Target, a ferredoxin from Alcaligenaceae: MQQKRWVEACGTQDVAESAIVERKVDGHEVVLMRQGDRFYAAQAVCPHMDERLCDGLLKKNRLICTKHLWQWDIESGQALGAAEKPLMMYPTRVEGSLVYVGLEPENS

Starting binder, a 116-residue nanobody (VHH): QLQLVESGGGLVQAGGSLRLSCTASGSVSVEGWFRQGPGKEREFVAVINVGDGITYYVDSVKGRFTISRDNAKNTLYLQMNSLKSEDTAVYYCAAHSLSQPSILYWGKGTRVTVSS

Predicted complex (target, then binder):
Amino acid sequence: MQQKRWVEACGTQDVAESAIVERKVDGHEVVLMRQGDRFYAAQAVCPHMDERLCDGLLKKNRLICTKHLWQWDIESGQALGAAEKPLMMYPTRVEGSLVYVGLEPENS
Amino acid sequence: QLQLVESGGGLVQAGGSLRLSCTASGSVSVEGWFRQGPGKEREFVAVINVGDGITYYVDSVKGRFTISRDNAKNTLYLQMNSLKSEDTAVYYCAAHSLSQPSILYWGKGTRVTVSS
Repeated sequence: MQQKRWVEACGTQDVAESAIVERKVDGHEVVLMRQGDRFYAAQAVCPHMDERLCDGLLKKNRLICTKHLWQWDIESGQALGAAEKPLMMYPTRVEGSLVYVGLEPENS
Repeated sequence: QLQLVESGGGLVQAGGSLRLSCTASGSVSVEGWFRQGPGKEREFVAVINVGDGITYYVDSVKGRFTISRDNAKNTLYLQMNSLKSEDTAVYYCAAHSLSQPSILYWGKGTRVTVSS
């Protein structure tokens, strides 16, 4: 039975409302996002082109890459509008004042 | 035949206003404005989502520029108020192909020059 590996990514106060903050979490480049009391994590690079999503915009649970206007719902990673590839999302967990990202187990 | 035609650019004094428009023919949806200033890369200015009308702006224009769209005419507008010299650029509208939405088309641009 494989369980996700929960790795500390940041403090809850490190991500302002509607901010997109890039972190390297155990070698994975991710963006952390906040909408209200909920935190989200996704791939840091736009699946369309080599653009950093931390330079994008976040509003009403929608992430916009401002280079080619691809959009995603951050709850599900579902592509919206013109986007043709989903956004890879990582599960998140908040414990106390810390945000954790769920990663796949490492091979031994 | 696909055509994107921007208009409304010109020379204006700082603090002034201009209204840009972009009309598309063909199987495209106009959704956004970009600009390219002297010696700079083309940068995002504003976008409007066709489905729900939600708008996004680059911080430097927020509160001064307003994007809007006439869906029936496939026409995109950019109302530019309180213009500053740093707004000097060629402004481009951007449209997605309806048949291949990952393809983004650009107009030829309309020049905006803001004098101090």

The site comprises target strand residues L57, L58, K59, R62, I64, L69, W70 and Q71, and loop residues K60, T66, K67, H68 and E84. Numbering runs sequentially along each chain and follows no antibody scheme. All structures and binding effects here are computed, not measured.

## Design 1: I54Q, H96F, L104Q

In the starting binder, I54 grazes target K59 and K60, H96 rests on target A82, and L104 lies against target H68. Set against the start, the variant's predicted affinity comes out behind. Its placement on the target is uncertain, so contacts cannot explain the loss. The start remains the working design.

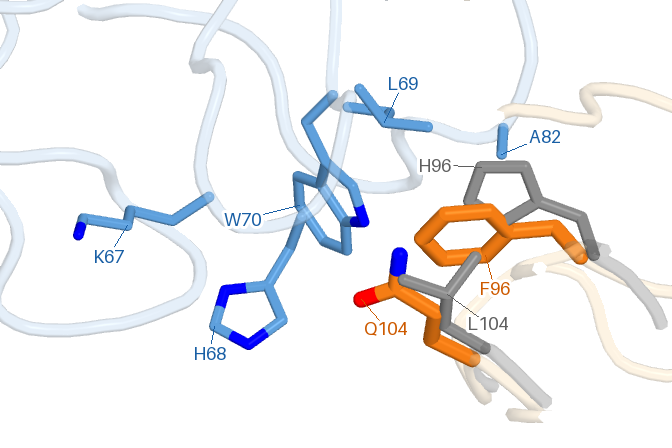
H96F and L104Q near target H68, W70 and A82, with old side chains gray, new ones orange and target residues blue. Each close-up shows one of several predicted models, with close polar atoms joined by dashes; the description keeps to bonds found in a majority of the models.

## Design 2: T55V, L104H

Binder T55 makes a backbone hydrogen bond to target K59, and L104 touches target H68. The variant shows poorer predicted binding and is dropped. No reliable bound structure emerges, and either replacement could be responsible.

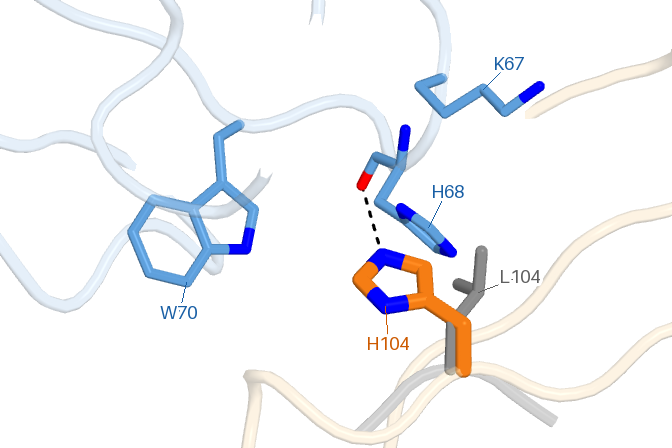
L104H beside target K67, H68 and W70.

## Design 3: N49S, S99R, Q100G

Binder N49 hydrogen-bonds to target Q71, S99 has no lasting contact, and Q100 brushes target E84. The replacements are predicted to leave the binder about as able to bind, and are not kept. S49 bonds to both target R62 and Q71, while binder I54 gains target K60 and binder P101 loses target A82. These shifts may offset one another.

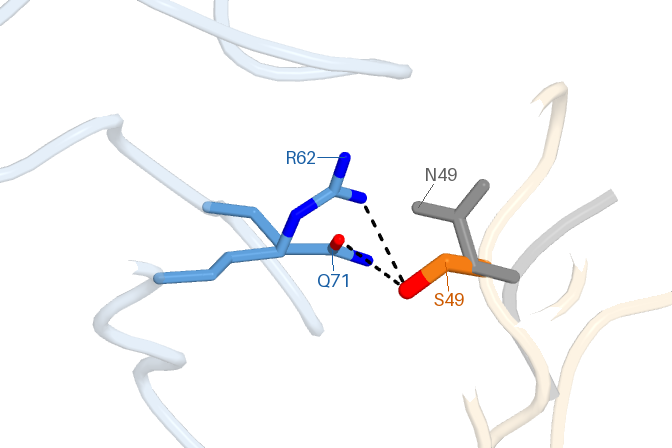
N49S with target R62 and Q71.

## Design 4: N49S, H96R, L98R

Binder N49 bonds to target Q71 and H96 meets target A82, while L98 has no steady partner. Modelled affinity comes out roughly even with the working design, which stays in place. The bound arrangement is too uncertain to suggest why.

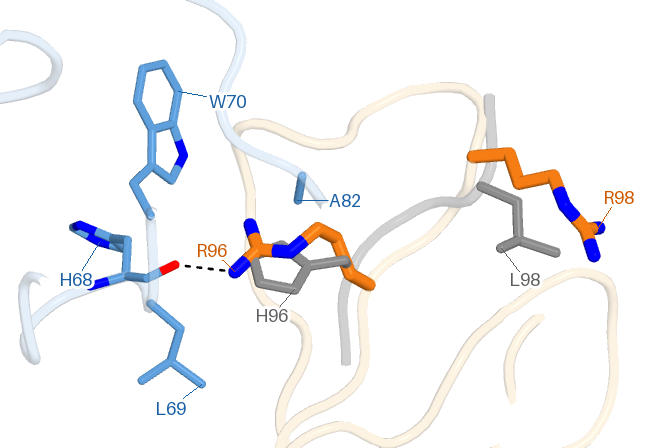
H96R and L98R with target H68, L69, W70 and A82.

## Design 5: Y56I

Binder Y56 lies against target L57, K59 and I64 and hydrogen-bonds to the K59 backbone. The Y56I variant shows much better predicted binding and becomes the working design.

I56 keeps target K59 and I64. Elsewhere, binder F34 reaches target T66, binder T55 gains a backbone hydrogen bond to target K60, and binder D59 forms a salt bridge with target K59, although binder N49 loses its bond to target Q71. A wholly nonpolar side chain probably suits this patch, where even lysine offers a hydrocarbon stem.

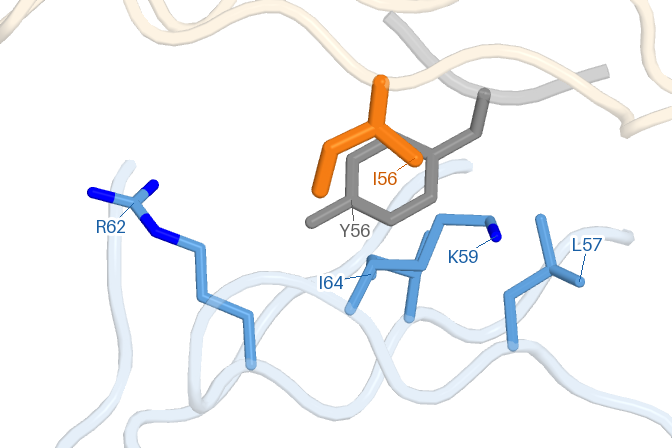
Y56I among target L57, K59, R62 and I64.

## Design 6: N49Y, I56F, H96R

Binder N49 now only skims target R62, Q71, L80 and G81, and I56 touches target K59 and I64. Binder H96 bonds to the target H68 backbone and contacts target L69, W70 and A82. Together the replacements are expected to leave the binder better able to bind, and all are carried forward.

Y49 covers target I64, L69 and Q71 and hydrogen-bonds to the L69 backbone. F56 spreads across target L57, L58, K59, R62 and I64, while R96 retains the H68 bond and the A82 contact. Binder I54 settles onto target K59 and K60, the T55 bond returns to K59, and the other contacts gained in design 5 disappear. The aromatic rings may fill the surface more completely, but no single replacement can take the credit.

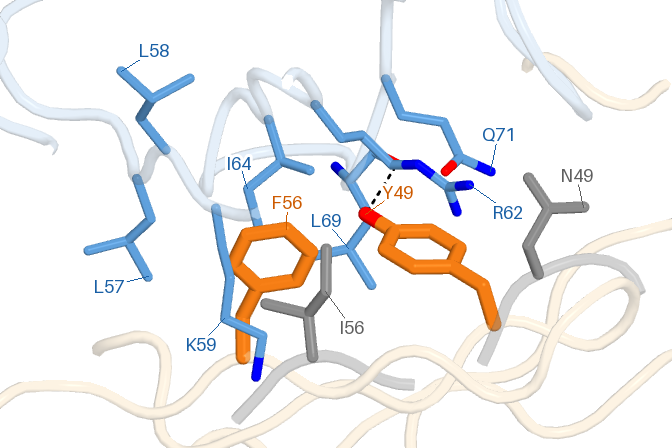
I56F and N49Y with target L57, K59, R62, I64, L69 and Q71.

## Design 7: F56A

The binder's F56 ring spans target L57, L58, K59, R62 and I64. Predicted affinity for F56A falls far behind the working design. Alanine scarcely reaches target L57 and I64, and binder I54 loses target K59 and K60. A methyl group probably leaves too much of the patch uncovered, despite a new contact between binder E31 and target L69.

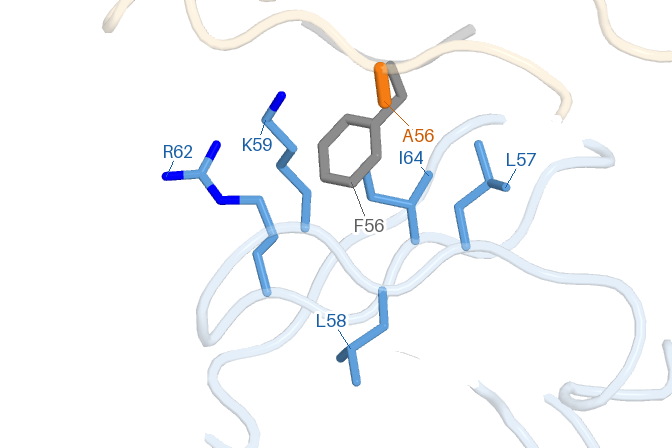
F56A facing target L57, L58, K59, R62 and I64.

## Design 8: E31Q, Q100P

Binder E31 grazes target L69, and Q100 has no steady contact. The variant shows better computed binding and becomes the working design.

Neither new residue engages the target steadily. Binder V30 gains packing against target L69 as binder Y49 loses it, binder R96 shifts from target A82 to W70, and binder P101 leaves A82. These contacts do not clearly explain the gain. Removing a charge near leucine or stiffening the loop with proline could contribute.

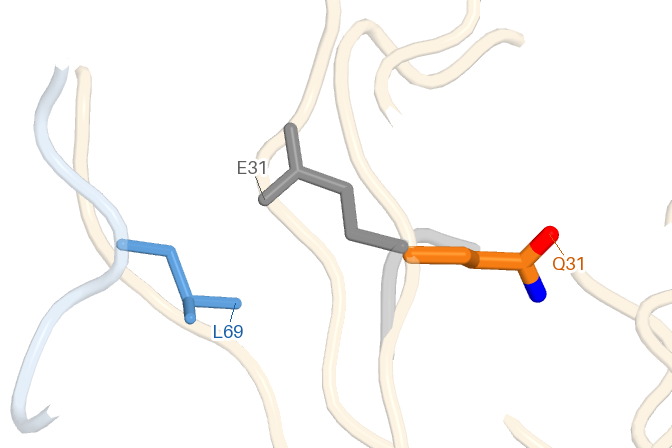
E31Q near target L69.

## Design 9: Y49S

Binder Y49 rests on target I64 and Q71 and bonds to the target L69 backbone. Y49S is predicted to leave the binder less able to bind, so tyrosine stays. Serine hydrogen-bonds to target R62 and Q71, and nearby packing shifts, with binder I54 losing target K59. The new polar bonds apparently cannot make up for the ring and its backbone bond.

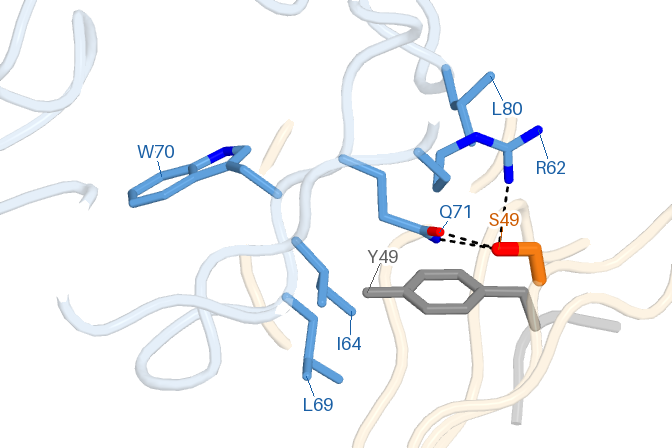
Y49S with target R62, I64, L69 and Q71.

## Design 10: Y49D, R96H

Binder Y49 engages target I64, L69 and Q71, while R96 bonds to the target H68 backbone and leans on target W70. The variant's modelled affinity comes out behind the working design.

D49 forms a salt bridge with target R62 and a hydrogen bond to Q71. H96 keeps the backbone bond but trades target W70 for A82, and binder I54 loses target K59, K60 and R62. The lost packing seems to outweigh the added charge pair.

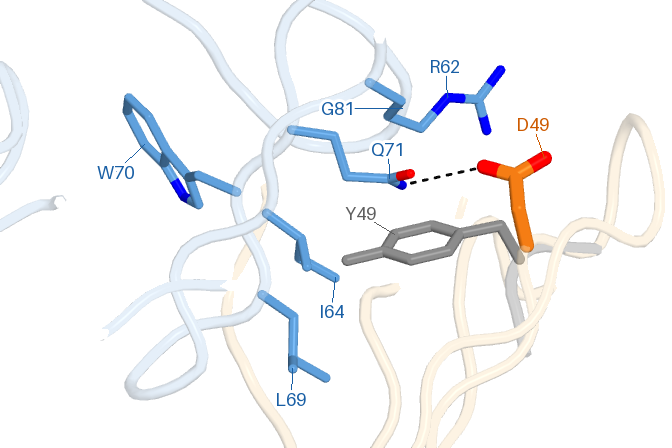
Y49D with target R62, I64, L69 and Q71.

## Design 11: R96H, L104Y

Binder R96 engages target W70 and the H68 backbone, and L104 also touches H68. The variant shows much poorer predicted binding and is set aside. H96 rests on target A82 without the backbone bond, Y104 meets target H68 and L69, and binder I54 loses target K59. Losing arginine's contacts is a plausible cause, though the bulkier tyrosine may contribute.

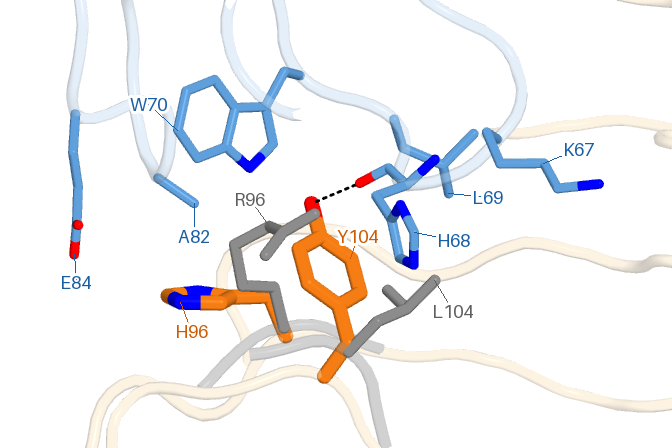
R96H and L104Y around target H68, L69, W70 and A82.

## Design 12: Y49D, F56Y, R96H

Binder Y49 meets target I64, L69 and Q71, F56 covers the patch around target K59, and R96 meets target H68 and W70. The replacements are expected to leave the binder far less able to bind, and none is kept.

D49 and H96 make the same contacts as in design 10. Y56 misses target L58 and R62, and binder I54 loses target K59 and R62. Since only F56Y separates this from the milder loss in design 10, the added hydroxyl appears unwelcome.

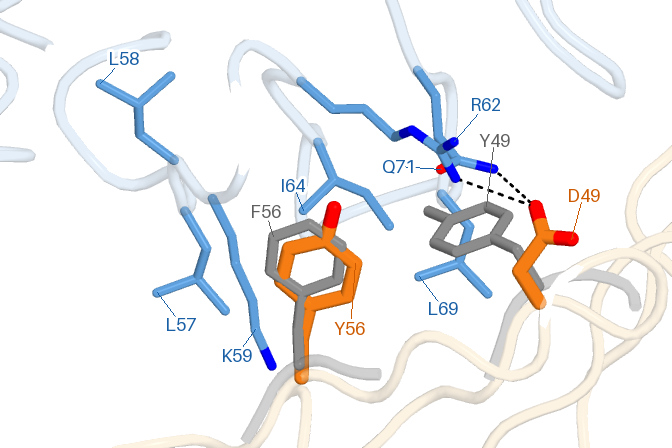
F56Y and Y49D with target L57, L58, K59, R62, I64 and Q71.

## Design 13: R96K, S102R

Binder R96 contacts target W70 and the H68 backbone, while S102 just reaches target E84. Computed affinity comes out far behind the working design. K96 preserves the backbone bond but moves from target W70 to A82, and R102 finds no steady partner. Positive charge alone may be insufficient at 96, where arginine's flat end could suit tryptophan, but S102R may also be costly.

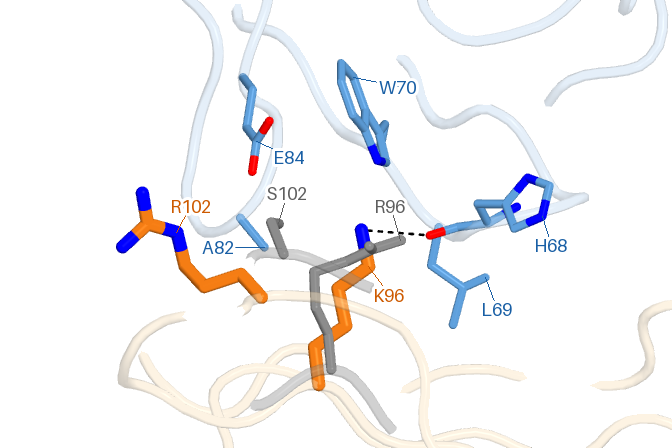
R96K and S102R near target H68, W70, A82 and E84.

## Design 14: Y49V, I54Q, S102R

Binder Y49 engages target I64, L69 and Q71, I54 lies along target K59, K60 and R62, and S102 brushes target E84. The variant shows far poorer modelled binding and is dropped. V49 touches only target R62, Q54 only target K60, and R102 meets target A82. Reduced coverage of the strands is a likely cost, which new contacts elsewhere with target L69, G81 and A82 do not seem to repay.

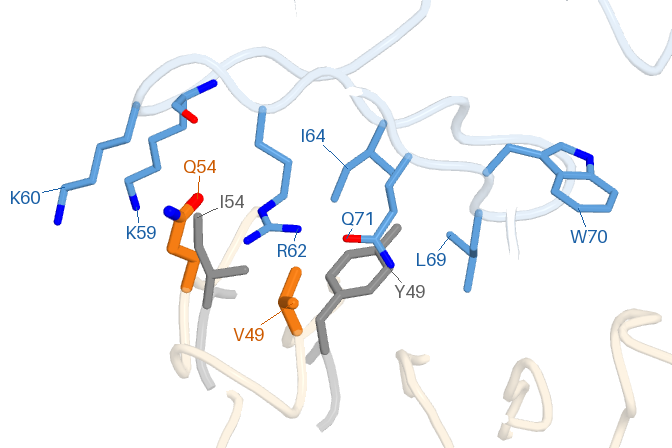
Y49V and I54Q with target K59, K60, R62, I64, L69 and Q71.

## Design 15: V47K, I54L

Binder V47 sits against target L69, and I54 against target K59, K60 and R62. The pair is predicted to leave the binder much less able to bind, and is not adopted. The new contacts cannot be placed reliably. A charge beside target L69 could be unfavorable, though leucine's different shape may matter too.

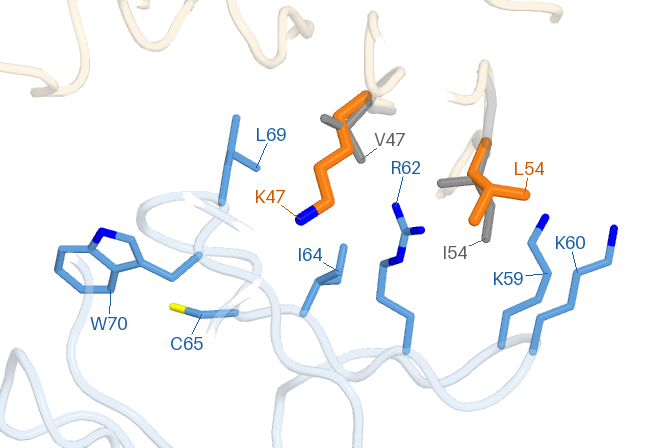
I54L and V47K, overlaid on the working design's pose, with target K59, K60, R62, I64 and L69.

## Design 16: F56H

Binder F56 contacts target L57, L58, K59, R62 and I64. Against the working design, predicted affinity for F56H comes out far behind. Histidine loses target L58 and R62, while binder S102 gains target E84. A smaller, polar ring appears to be a poor substitute on this patch.

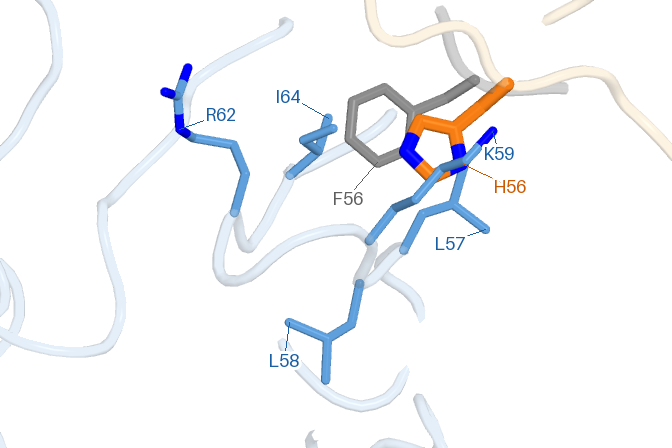
F56H among target L57, L58, K59, R62 and I64.

## What the target wants

The best overall is design 8, predicted to bind far better than the start, with a confidently modelled interface. It carries E31Q, N49Y, Y56F, H96R and Q100P.

Final sequence: QLQLVESGGGLVQAGGSLRLSCTASGSVSVQGWFRQGPGKEREFVAVIYVGDGITFYVDSVKGRFTISRDNAKNTLYLQMNSLKSEDTAVYYCAARSLSPPSILYWGKGTRVTVSS

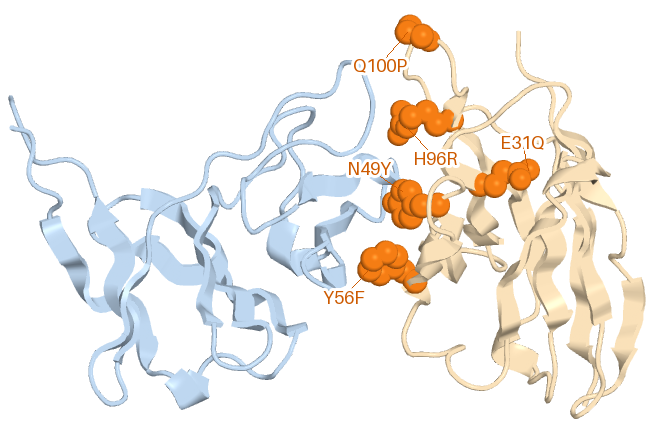
The final complex, with the target pale blue, the binder pale orange and side chains that differ from the start as orange spheres.

The predictions most clearly favor a bulky nonpolar side chain at binder position 56, against target K59, I64 and their neighbors. Isoleucine and phenylalanine both serve, though they are never compared in isolation. At binder 49, they favor tyrosine, which combines packing with a hydrogen bond to the target L69 backbone.

Support for binder R96 against target H68 and W70, for binder I54 along target K59, K60 and R62, and for the E31Q and Q100P pair comes only from combined replacements. Binder V30, F34, F44 and V47 give target L69 hydrophobic surroundings. The final interface also retains the salt bridge from binder D52 to target R62, the backbone bond from binder T55 to target K59, and binder L104 against target H68.

The predictions argue against small or polar side chains at binder 56, and against trading the ring at 49 for short polar contacts. More tentatively, they discourage a charge at 47 and replacement of I54, R96 or L104.